# Nanobody design against a Streptomyces ANTAR domain-containing protein

The target is an ANTAR domain-containing protein from Streptomyces.

Target sequence: MSAELERLRAENRQLHEAVTSHAVVDQAIGVLVALGRISPTDGFAVLRQVSQHTNIKLSALAECILQHGRGADLPGPVQTELLTALKERFVPTGLFDKSGDAAAWIR

Starting nanobody, numbered sequentially along the chain: EVQLVESGGGQVETGGSLRLSCQASGSTLFIMSYAWFRQRPGKEREFVATIDVIDGSTTYGSSVKGRFTISRDNAKSTVYLQMNSLKPEDTAVYYCYAKTLRSESWGQGTQVTVSS

Co-folded model of the target and the binder:
Amino acid sequence: MSAELERLRAENRQLHEAVTSHAVVDQAIGVLVALGRISPTDGFAVLRQVSQHTNIKLSALAECILQHGRGADLPGPVQTELLTALKERFVPTGLFDKSGDAAAWIR
Amino acid sequence: EVQLVESGGGQVETGGSLRLSCQASGSTLFIMSYAWFRQRPGKEREFVATIDVIDGSTTYGSSVKGRFTISRDNAKSTVYLQMNSLKPEDTAVYYCYAKTLRSESWGQGTQVTVSS
Repeated sequence: MSAELERLRAENRQLHEAVTSHAVVDQAIGVLVALGRISPTDGFAVLRQVSQHTNIKLSALAECILQHGRGADLPGPVQTELLTALKERFVPTGLFDKSGDAAAWIR
Repeated sequence: EVQLVESGGGQVETGGSLRLSCQASGSTLFIMSYAWFRQRPGKEREFVATIDVIDGSTTYGSSVKGRFTISRDNAKSTVYLQMNSLKPEDTAVYYCYAKTLRSESWGQGTQVTVSS
């Protein structure tokens, strides 16, 4: 009787933590969608790549992005990997064909 | 969106130095590069310098190369322009610029006046 109650409480905590972790990741995807004008699927792919390259858990990375939206500094390695992932996925040659030529910026 | 605020402009004698600062705020997460532009009296806005956020590479306009240095502090989302050996021809409104994945932002400009 007491053991069953403790088992159910542990399972309830685990389910609650999973829901909270998914919510934080979804919120961070929303930030990337809004700021980058990218799809949610692409936003998740970017987060996953940054998580893999930095070895930061996905939920912790998501929290970093949310904190940054509130004014906190983004850790340098996270910012570097995020920009790298975005550049790799969303910078077609034509979109940034002027970035390598300073004269093209004058127009 | 990204807001850019310049500071450090003013009047200086020929041969003098000034350091401009530009603080970025707002949606700074996706800034890919910073640049400085200037508009001299009666002229079109012209490129001065740019810096890539990822690898730190820089490029300069020919009229300022060797005299001006662009730099940034990634943690503070701040970009600087160190201007040395100033000439009267450098008199202009200097604009900070940031390019993101999808958009670009400009500062309001800061006046630099180089007197004889």

All structures and outcomes here are computed predictions, and none has been checked by experiment.

## S to A at position 33 and I to E at position 54

The binder's S33, in CDR1, grazes target W105, while its I54, in CDR2, rests against target L83 and K87. Replacing them with alanine and glutamate ranks worse than the starting design, which remains the current lead. The variant has no reliable pose. A charge beside the target's leucine may be costly, but the two replacements cannot be judged separately.

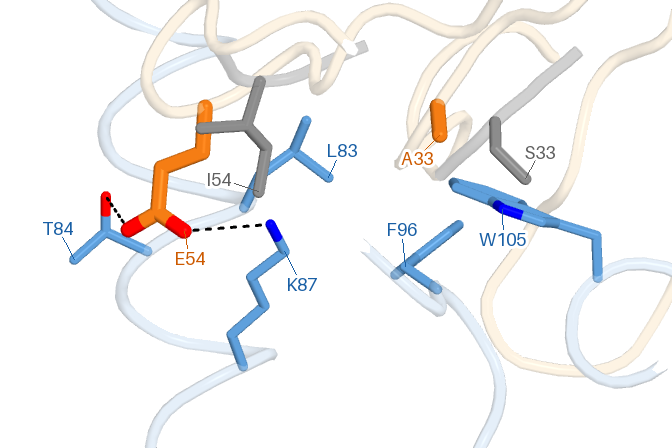
Binder replacements S to A at position 33 and I to E at position 54, with old side chains in gray, new ones in orange and target residues, including L83, K87 and W105, in blue. Only one of the repeated predictions is pictured each time, with dashes for its possible hydrogen bonds; the text counts only contacts that most of the models share.

## F to Y at position 30

In CDR1, F30 lies on a nonpolar patch formed by target L32, L35, G36 and L86. With tyrosine here, predicted affinity decreases, and the replacement is dropped. No trustworthy pose emerges. Tyrosine adds only a hydroxyl, which probably finds too little room or no polar partner among the leucines.

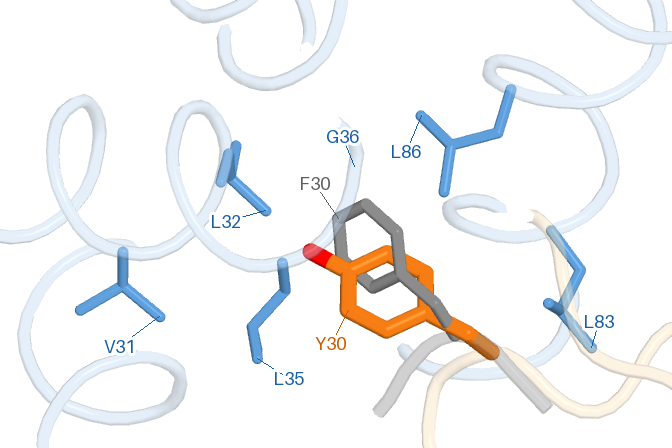
F to Y at position 30, near target L32, L35, G36 and L86.

## L to T at position 29 and T to L at position 100

The binder's L29, in CDR1, contacts target H68, L74 and L82, and T100 in CDR3 only brushes target F96. Computed binding goes up, making this variant the current lead.

T29 hydrogen-bonds to target H68, and its backbone bonds to target Q79. Binder F30 gains target L82, while binder R102 loses a hydrogen bond to the backbone of target G36. L100 has no persistent contact. The new polar bonds could explain the gain, but so could an indirect effect of L100 on its loop.

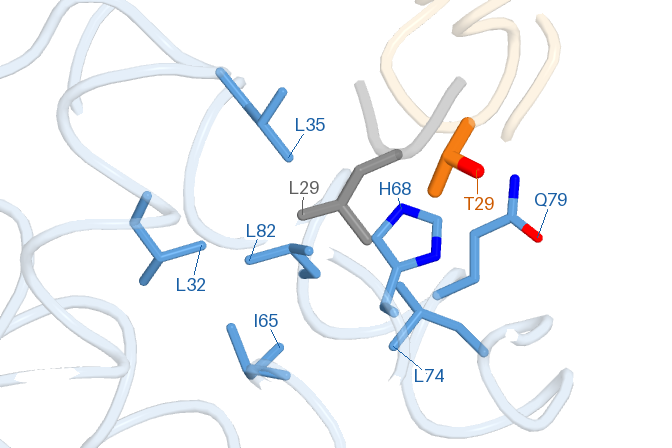
L to T at position 29, near target H68, L74, Q79 and L82.

## A to Q at position 35, Y to S at position 97 and L to F at position 101

Binder A35 and Y97 both lie against target W105, and L101 in CDR3 meets target F90. The three replacements together are predicted to destabilize the complex and are not kept.

F101 reaches target I38, L86 and F90, but neither Q35 nor S97 holds a contact, and binder T50 also loses target W105. Stripping the packing from that large indole ring likely outweighs what the phenylalanine adds.

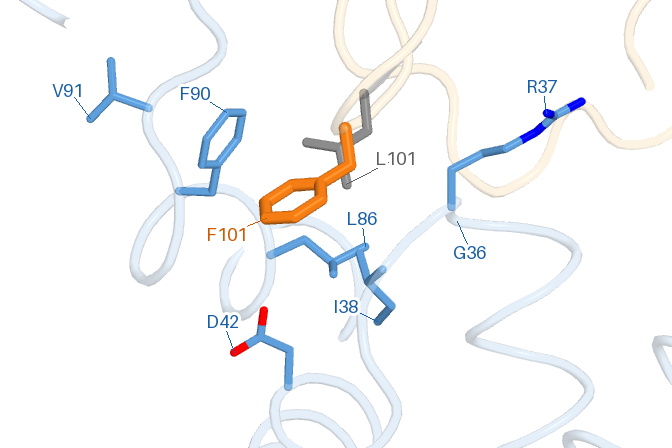
L to F at position 101, near target I38, L86 and F90.

## F to L at position 30 and M to F at position 32

In the current lead, F30 touches target L32, L35, G36, L82 and L86, while its CDR1 neighbor M32 touches target L86. The variant ranks better, and both replacements are carried forward.

L30 sits among target L35, L82, L83 and L86, and F32 spreads across target L83, L86 and K87, although binder T50 loses target W105. Moving the aromatic ring along the loop may fit this leucine-rich surface more closely. Neither replacement can take the credit alone.

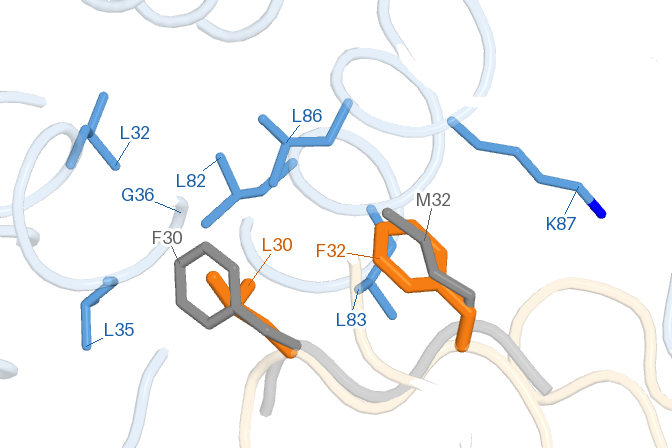
F to L at position 30 and M to F at position 32, near target L35, L82, L83, L86 and K87.

## T to I at position 29, F to M at position 32 and I to A at position 54

Binder T29 hydrogen-bonds to target H68 and Q79 and touches target L74. F32 covers target L83, L86 and K87, sharing the first and last with binder I54. Predicted affinity decreases sharply, so the current lead stands.

The variant cannot be placed on the target with confidence. Losing the threonine hydroxyl while thinning the cover over target L83 and K87 is a plausible cause.

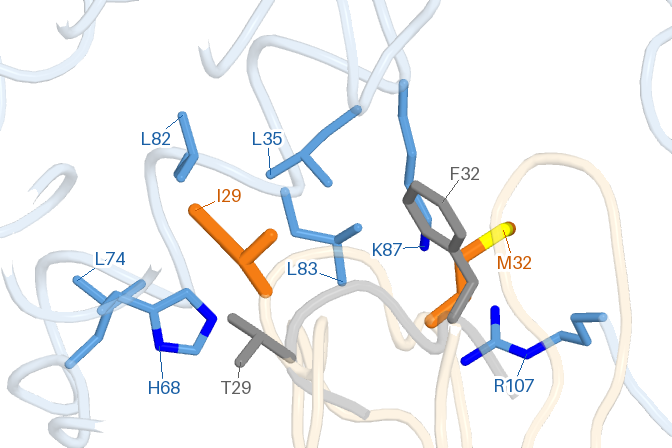
T to I at position 29 and F to M at position 32, near target H68, L74, L83 and K87.

## L to S at position 30

The binder's L30 nestles among target L35, L82, L83 and L86. Serine in its place ranks far worse and is discarded. There is no dependable pose to inspect, but this single replacement suggests that the patch needs a substantial nonpolar side chain, which a small, polar serine cannot supply.

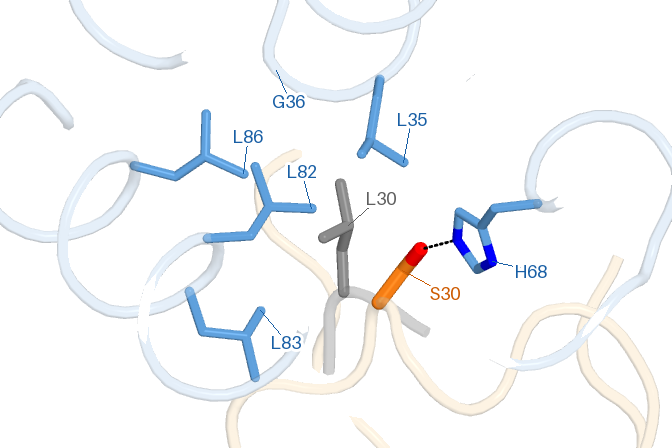
L to S at position 30, near target L35, L82, L83 and L86.

## I to F at position 31 and Y to W at position 97

I31 in CDR1 makes glancing contact with target L83, and Y97 in CDR3 has no lasting contact in the current lead. Computed binding goes down steeply, and neither replacement is kept.

W97 does reach target W105, while F31 still only skims target L83. The binder shifts, however, and its T29 loses target H68 and L74. The larger rings may push CDR1 away from its contacts.

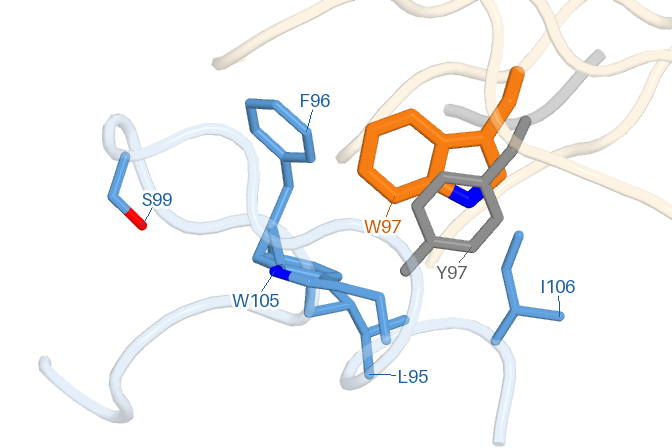
Y to W at position 97, near target L95, F96 and W105.

## R to E at position 102

R102 in CDR3 lies along target R37 and hydrogen-bonds to its backbone. Reversing the charge is predicted to destabilize the complex, so arginine stays.

E102 hardly meets target R37. Binder F37 and Y97 pick up target L95, while F37 loses target A102. A glutamate might seem a natural partner for the target's arginine, but no salt bridge appears. The long side chain and backbone bond of R102 probably matter more than opposite charges.

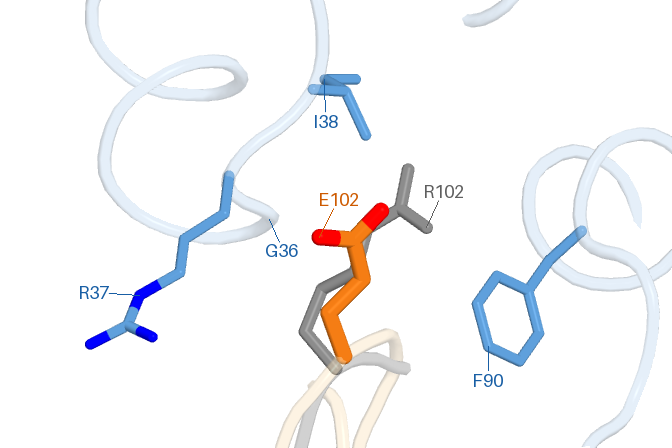
R to E at position 102, near target G36, R37 and I38.

## T to L at position 29

Binder T29 hydrogen-bonds to target H68 and, through its backbone, to target Q79, and also touches target L74. Restoring the starting leucine increases predicted affinity, and the variant becomes the current lead.

L29 packs against target L35, H68, L74 and L82 as the pose shifts. Binder S27, F32 and F47 gain target L35, P92 and F96, respectively, while binder L30, F37 and I54 lose target L83, A102 and K87. Filling this mostly nonpolar site appears to be worth more than the hydrogen bonds. The earlier gain with threonine may therefore have come from L100, or depended on the residues then at positions 30 and 32.

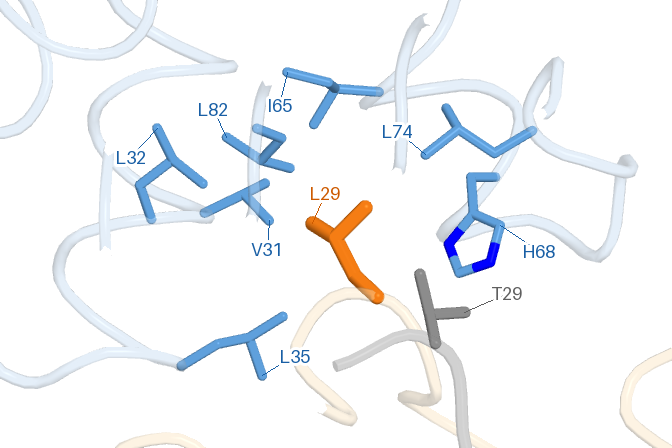
T to L at position 29, near target L35, H68, L74 and L82.

## F to M at position 32, I to Q at position 54 and L to F at position 101

Binder F32 now contacts target L83, L86 and P92, and I54 contacts target L83. L101 touches target G36, F90 and P92, with its backbone bonded to target T93. The variant ranks worse and is set aside.

Q54 hydrogen-bonds to target T84, K87 and the backbone of T80, and F101 adds target L86. However, M32 trades target L83 and L86 for K87, binder V53 loses target L83, and binder Y97 loses target L95. Exposed hydrogen bonds compete with water and may not repay the lost nonpolar packing.

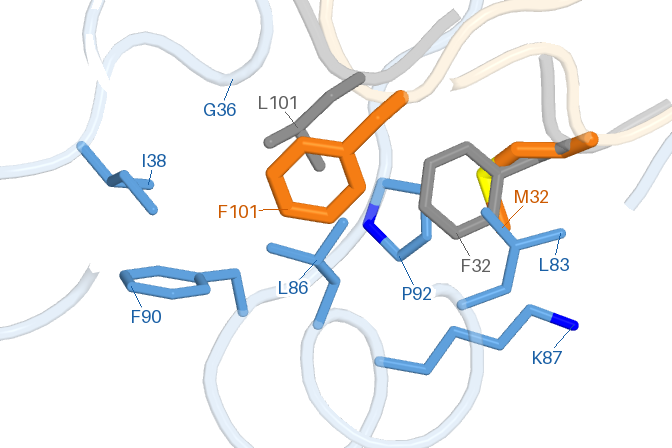
F to M at position 32 and L to F at position 101, near target L83, L86, K87, F90 and P92.

## F to M at position 32 and L to T at position 100

The binder's F32 lies over target L83, L86 and P92, whereas L100 only grazes target P92 and T93. Returning both to their starting residues is predicted to destabilize the complex strongly, and the current lead is unchanged.

M32 contacts target L83 and K87, and T100 has no stable partner. The pose moves, bringing binder F37 and Y97 onto target A102 but taking binder S27, L30 and F47 off target L35, L86 and F96. The ring at position 32 may steady the interface, though L100 could also help by shaping CDR3.

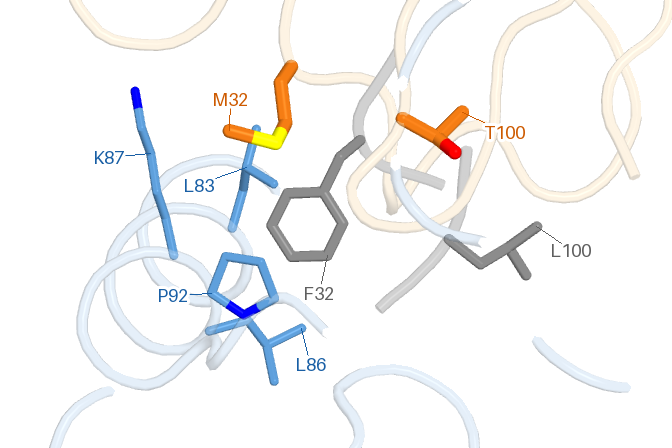
F to M at position 32 and L to T at position 100, near target L83, L86, K87 and P92.

## K to R at position 99, S to G at position 103 and E to R at position 104

All three positions are in CDR3. K99 runs along target P92, T93, G94 and F96, bonding to the backbone of F96. S103 brushes target T93, and E104 brushes target G94 and L95. Computed binding goes up, and all three replacements enter the current lead.

R99 keeps target F96, G103 makes no regular contact, and R104 hydrogen-bonds to the backbone of target I106 and R107. In the shifted pose, target F96 meets binder F32 instead of F47 and T50, and binder V53 gains target Q79. Arginine suits backbone carbonyls, so securing the target's C-terminal end may help, perhaps aided by glycine's flexibility. The individual contributions are unresolved.

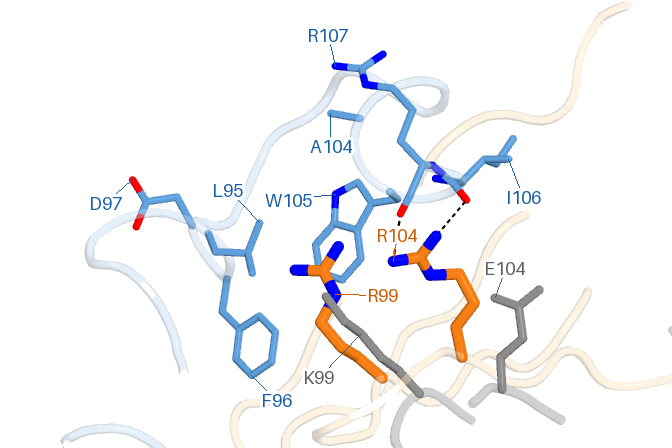
K to R at position 99 and E to R at position 104, near target F96, I106 and R107.

## Y to I at position 97 and R to N at position 99

Binder Y97 now rests on target W105 and hydrogen-bonds to its backbone, while R99 rests on target F96. This variant ranks much worse and is dropped.

N99 touches target F96 and W105, but I97 makes no sustained contact. Binder S27, L29 and V53 also lose target L35, L74 and Q79. Isoleucine lacks tyrosine's reach and hydroxyl, which may loosen the whole pose, although asparagine could share the blame.

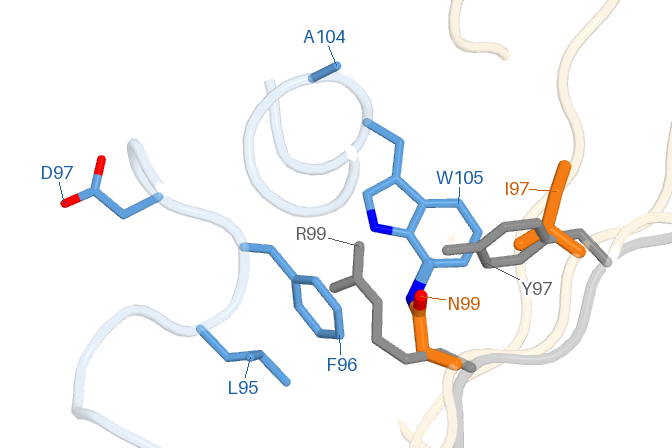
Y to I at position 97 and R to N at position 99, near target F96 and W105.

## L to H at position 29 and R to L at position 99

The binder's L29 fills the space between target L35, H68, L74 and L82, and R99 contacts target F96. Predicted affinity decreases greatly, so the current lead keeps both residues.

H29 hydrogen-bonds to target H68 and retains L74, but gives up target L35 and L82. L99 moves to target G94 and L95. Binder L101 gains target P92 and T93, while binder L30 loses target L86 and Y97 loses its bond to target W105. As with threonine, a polar bond at position 29 seems a poor trade for leucine's packing, though leaving target F96 may also count.

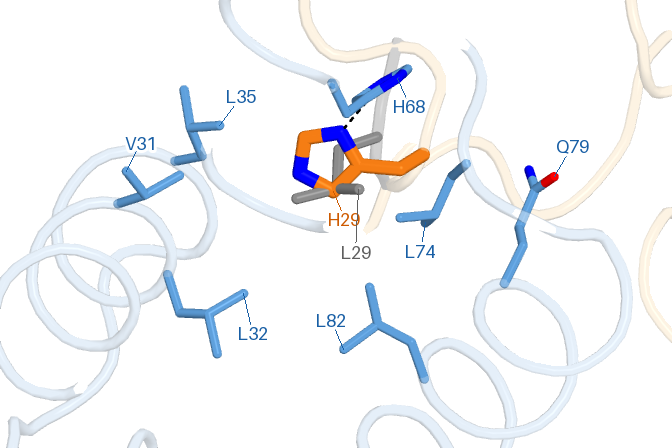
L to H at position 29, near target L35, H68, L74 and L82.

## R to I at position 99 and R to A at position 102

Binder R99 lies against target F96. R102 touches target G36 and R37 and hydrogen-bonds to the backbone of G36. Without these arginines computed binding goes down, and the variant is not retained.

I99 contacts target G94 and F96, and A102 stays against target G36 and R37 without the bond. Target F96 passes from binder F32 back to F47 and T50. The missing backbone bond is a likely contributor, consistent with the result for glutamate at position 102.

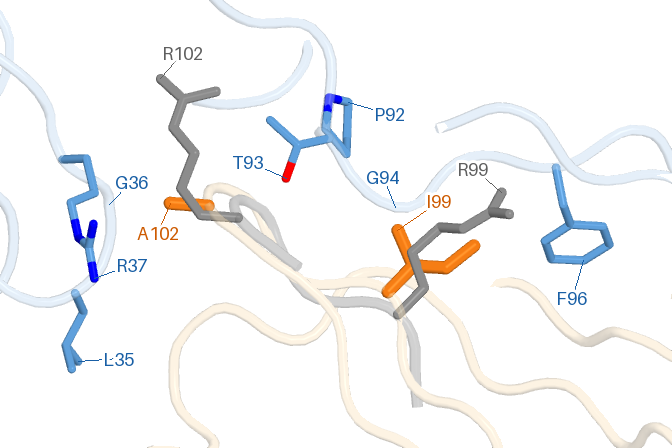
R to I at position 99 and R to A at position 102, near target G36, R37, G94 and F96.

## S to W at position 27 and I to H at position 54

S27 in CDR1 sits against target L35, and I54 in CDR2 against target L83. The pair of replacements ranks far worse, leaving the current lead in place. No convincing pose is found. Tryptophan may be too bulky for a site occupied by serine, or histidine may suit the target's leucine poorly.

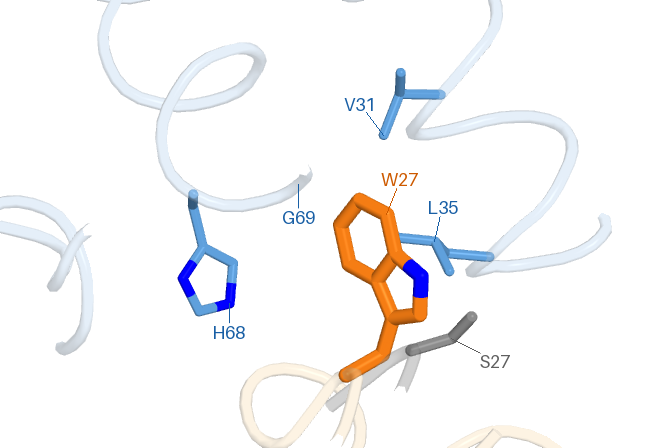
S to W at position 27, near target V31, L35 and H68.

## L to V at position 30

In the current lead, L30 bridges target L35 and L86. Shortening it to valine is predicted to destabilize the complex, so leucine stays. V30 only skims target L35, L83 and L86, and binder V53 loses target Q79. Valine is nonpolar but apparently too short to fill the patch.

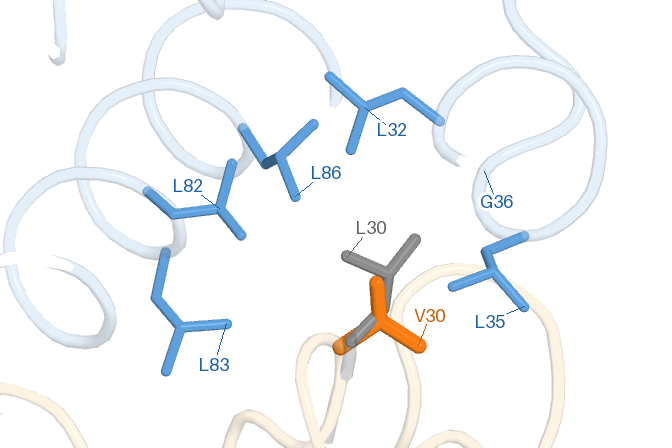
L to V at position 30, near target L35, L83 and L86.

## D to Q at position 52 and V to L at position 53

In CDR2, D52 lightly touches target K87, and V53 packs against target Q79 and L83. Predicted affinity is essentially unchanged, and the current lead is kept.

Q52 reaches target K98 and binder I54 gains target K87, while L53 has only faint contact with target Q79 and L83. These gains and losses may simply cancel.

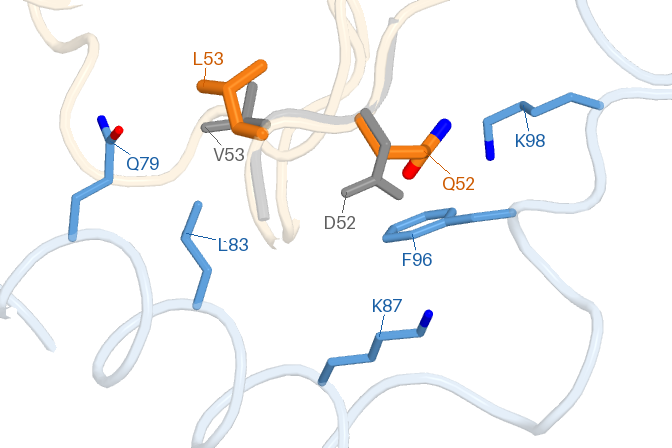
D to Q at position 52 and V to L at position 53, near target Q79, L83, K87 and K98.

## The final design and what the predictions favor

The best design overall is the variant that introduced R99, G103 and R104. It also carries L30, F32 and L100, ranks far better than the starting nanobody and has a confidently predicted interface.

Final sequence: EVQLVESGGGQVETGGSLRLSCQASGSTLLIFSYAWFRQRPGKEREFVATIDVIDGSTTYGSSVKGRFTISRDNAKSTVYLQMNSLKPEDTAVYYCYARLLRGRSWGQGTQVTVSS

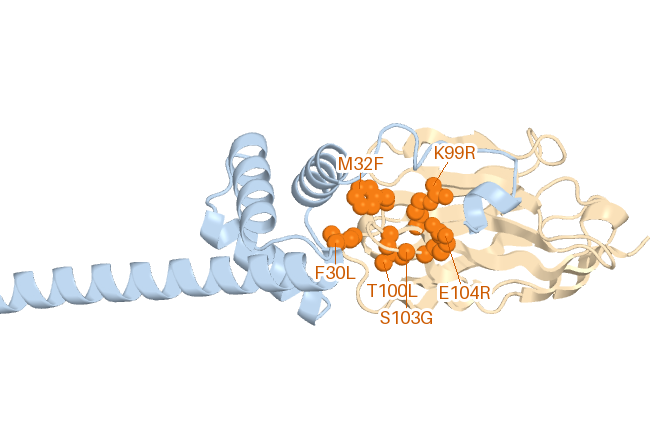
The final complex, with the target in pale blue, the binder in pale orange and side chains that differ from the start as orange spheres.

The predictions favor well-fitted nonpolar side chains in CDR1 against the target's leucine-rich helices. The clearest cases are leucine at position 29, against target L35, H68, L74 and L82, and leucine at position 30, between target L35 and L86. Phenylalanine at position 32 covers target L83, L86, K87 and F96, with binder V53 and I54 adding to the cover over L83, though these positions were changed only in combinations.

A second patch centers on target W105, surrounded by binder A35, T50, Y97 and the framework's F37 and F47. Tyrosine at position 97 offers both a ring and a bond to the target's backbone. In CDR3 the predictions also favor long side chains that donate hydrogen bonds: R102 to the backbone around target G36 and R37 and, less certainly, R104 to that of target I106 and R107. Binder R99 rests on target F96.

They disfavor polar or shorter residues at position 30, glutamate at position 102 and trading leucine's packing at position 29 for a hydrogen bond. On weaker evidence from combined replacements, they also argue against methionine at position 32, replacing I54 or Y97, and adding large rings at positions 27 or 31.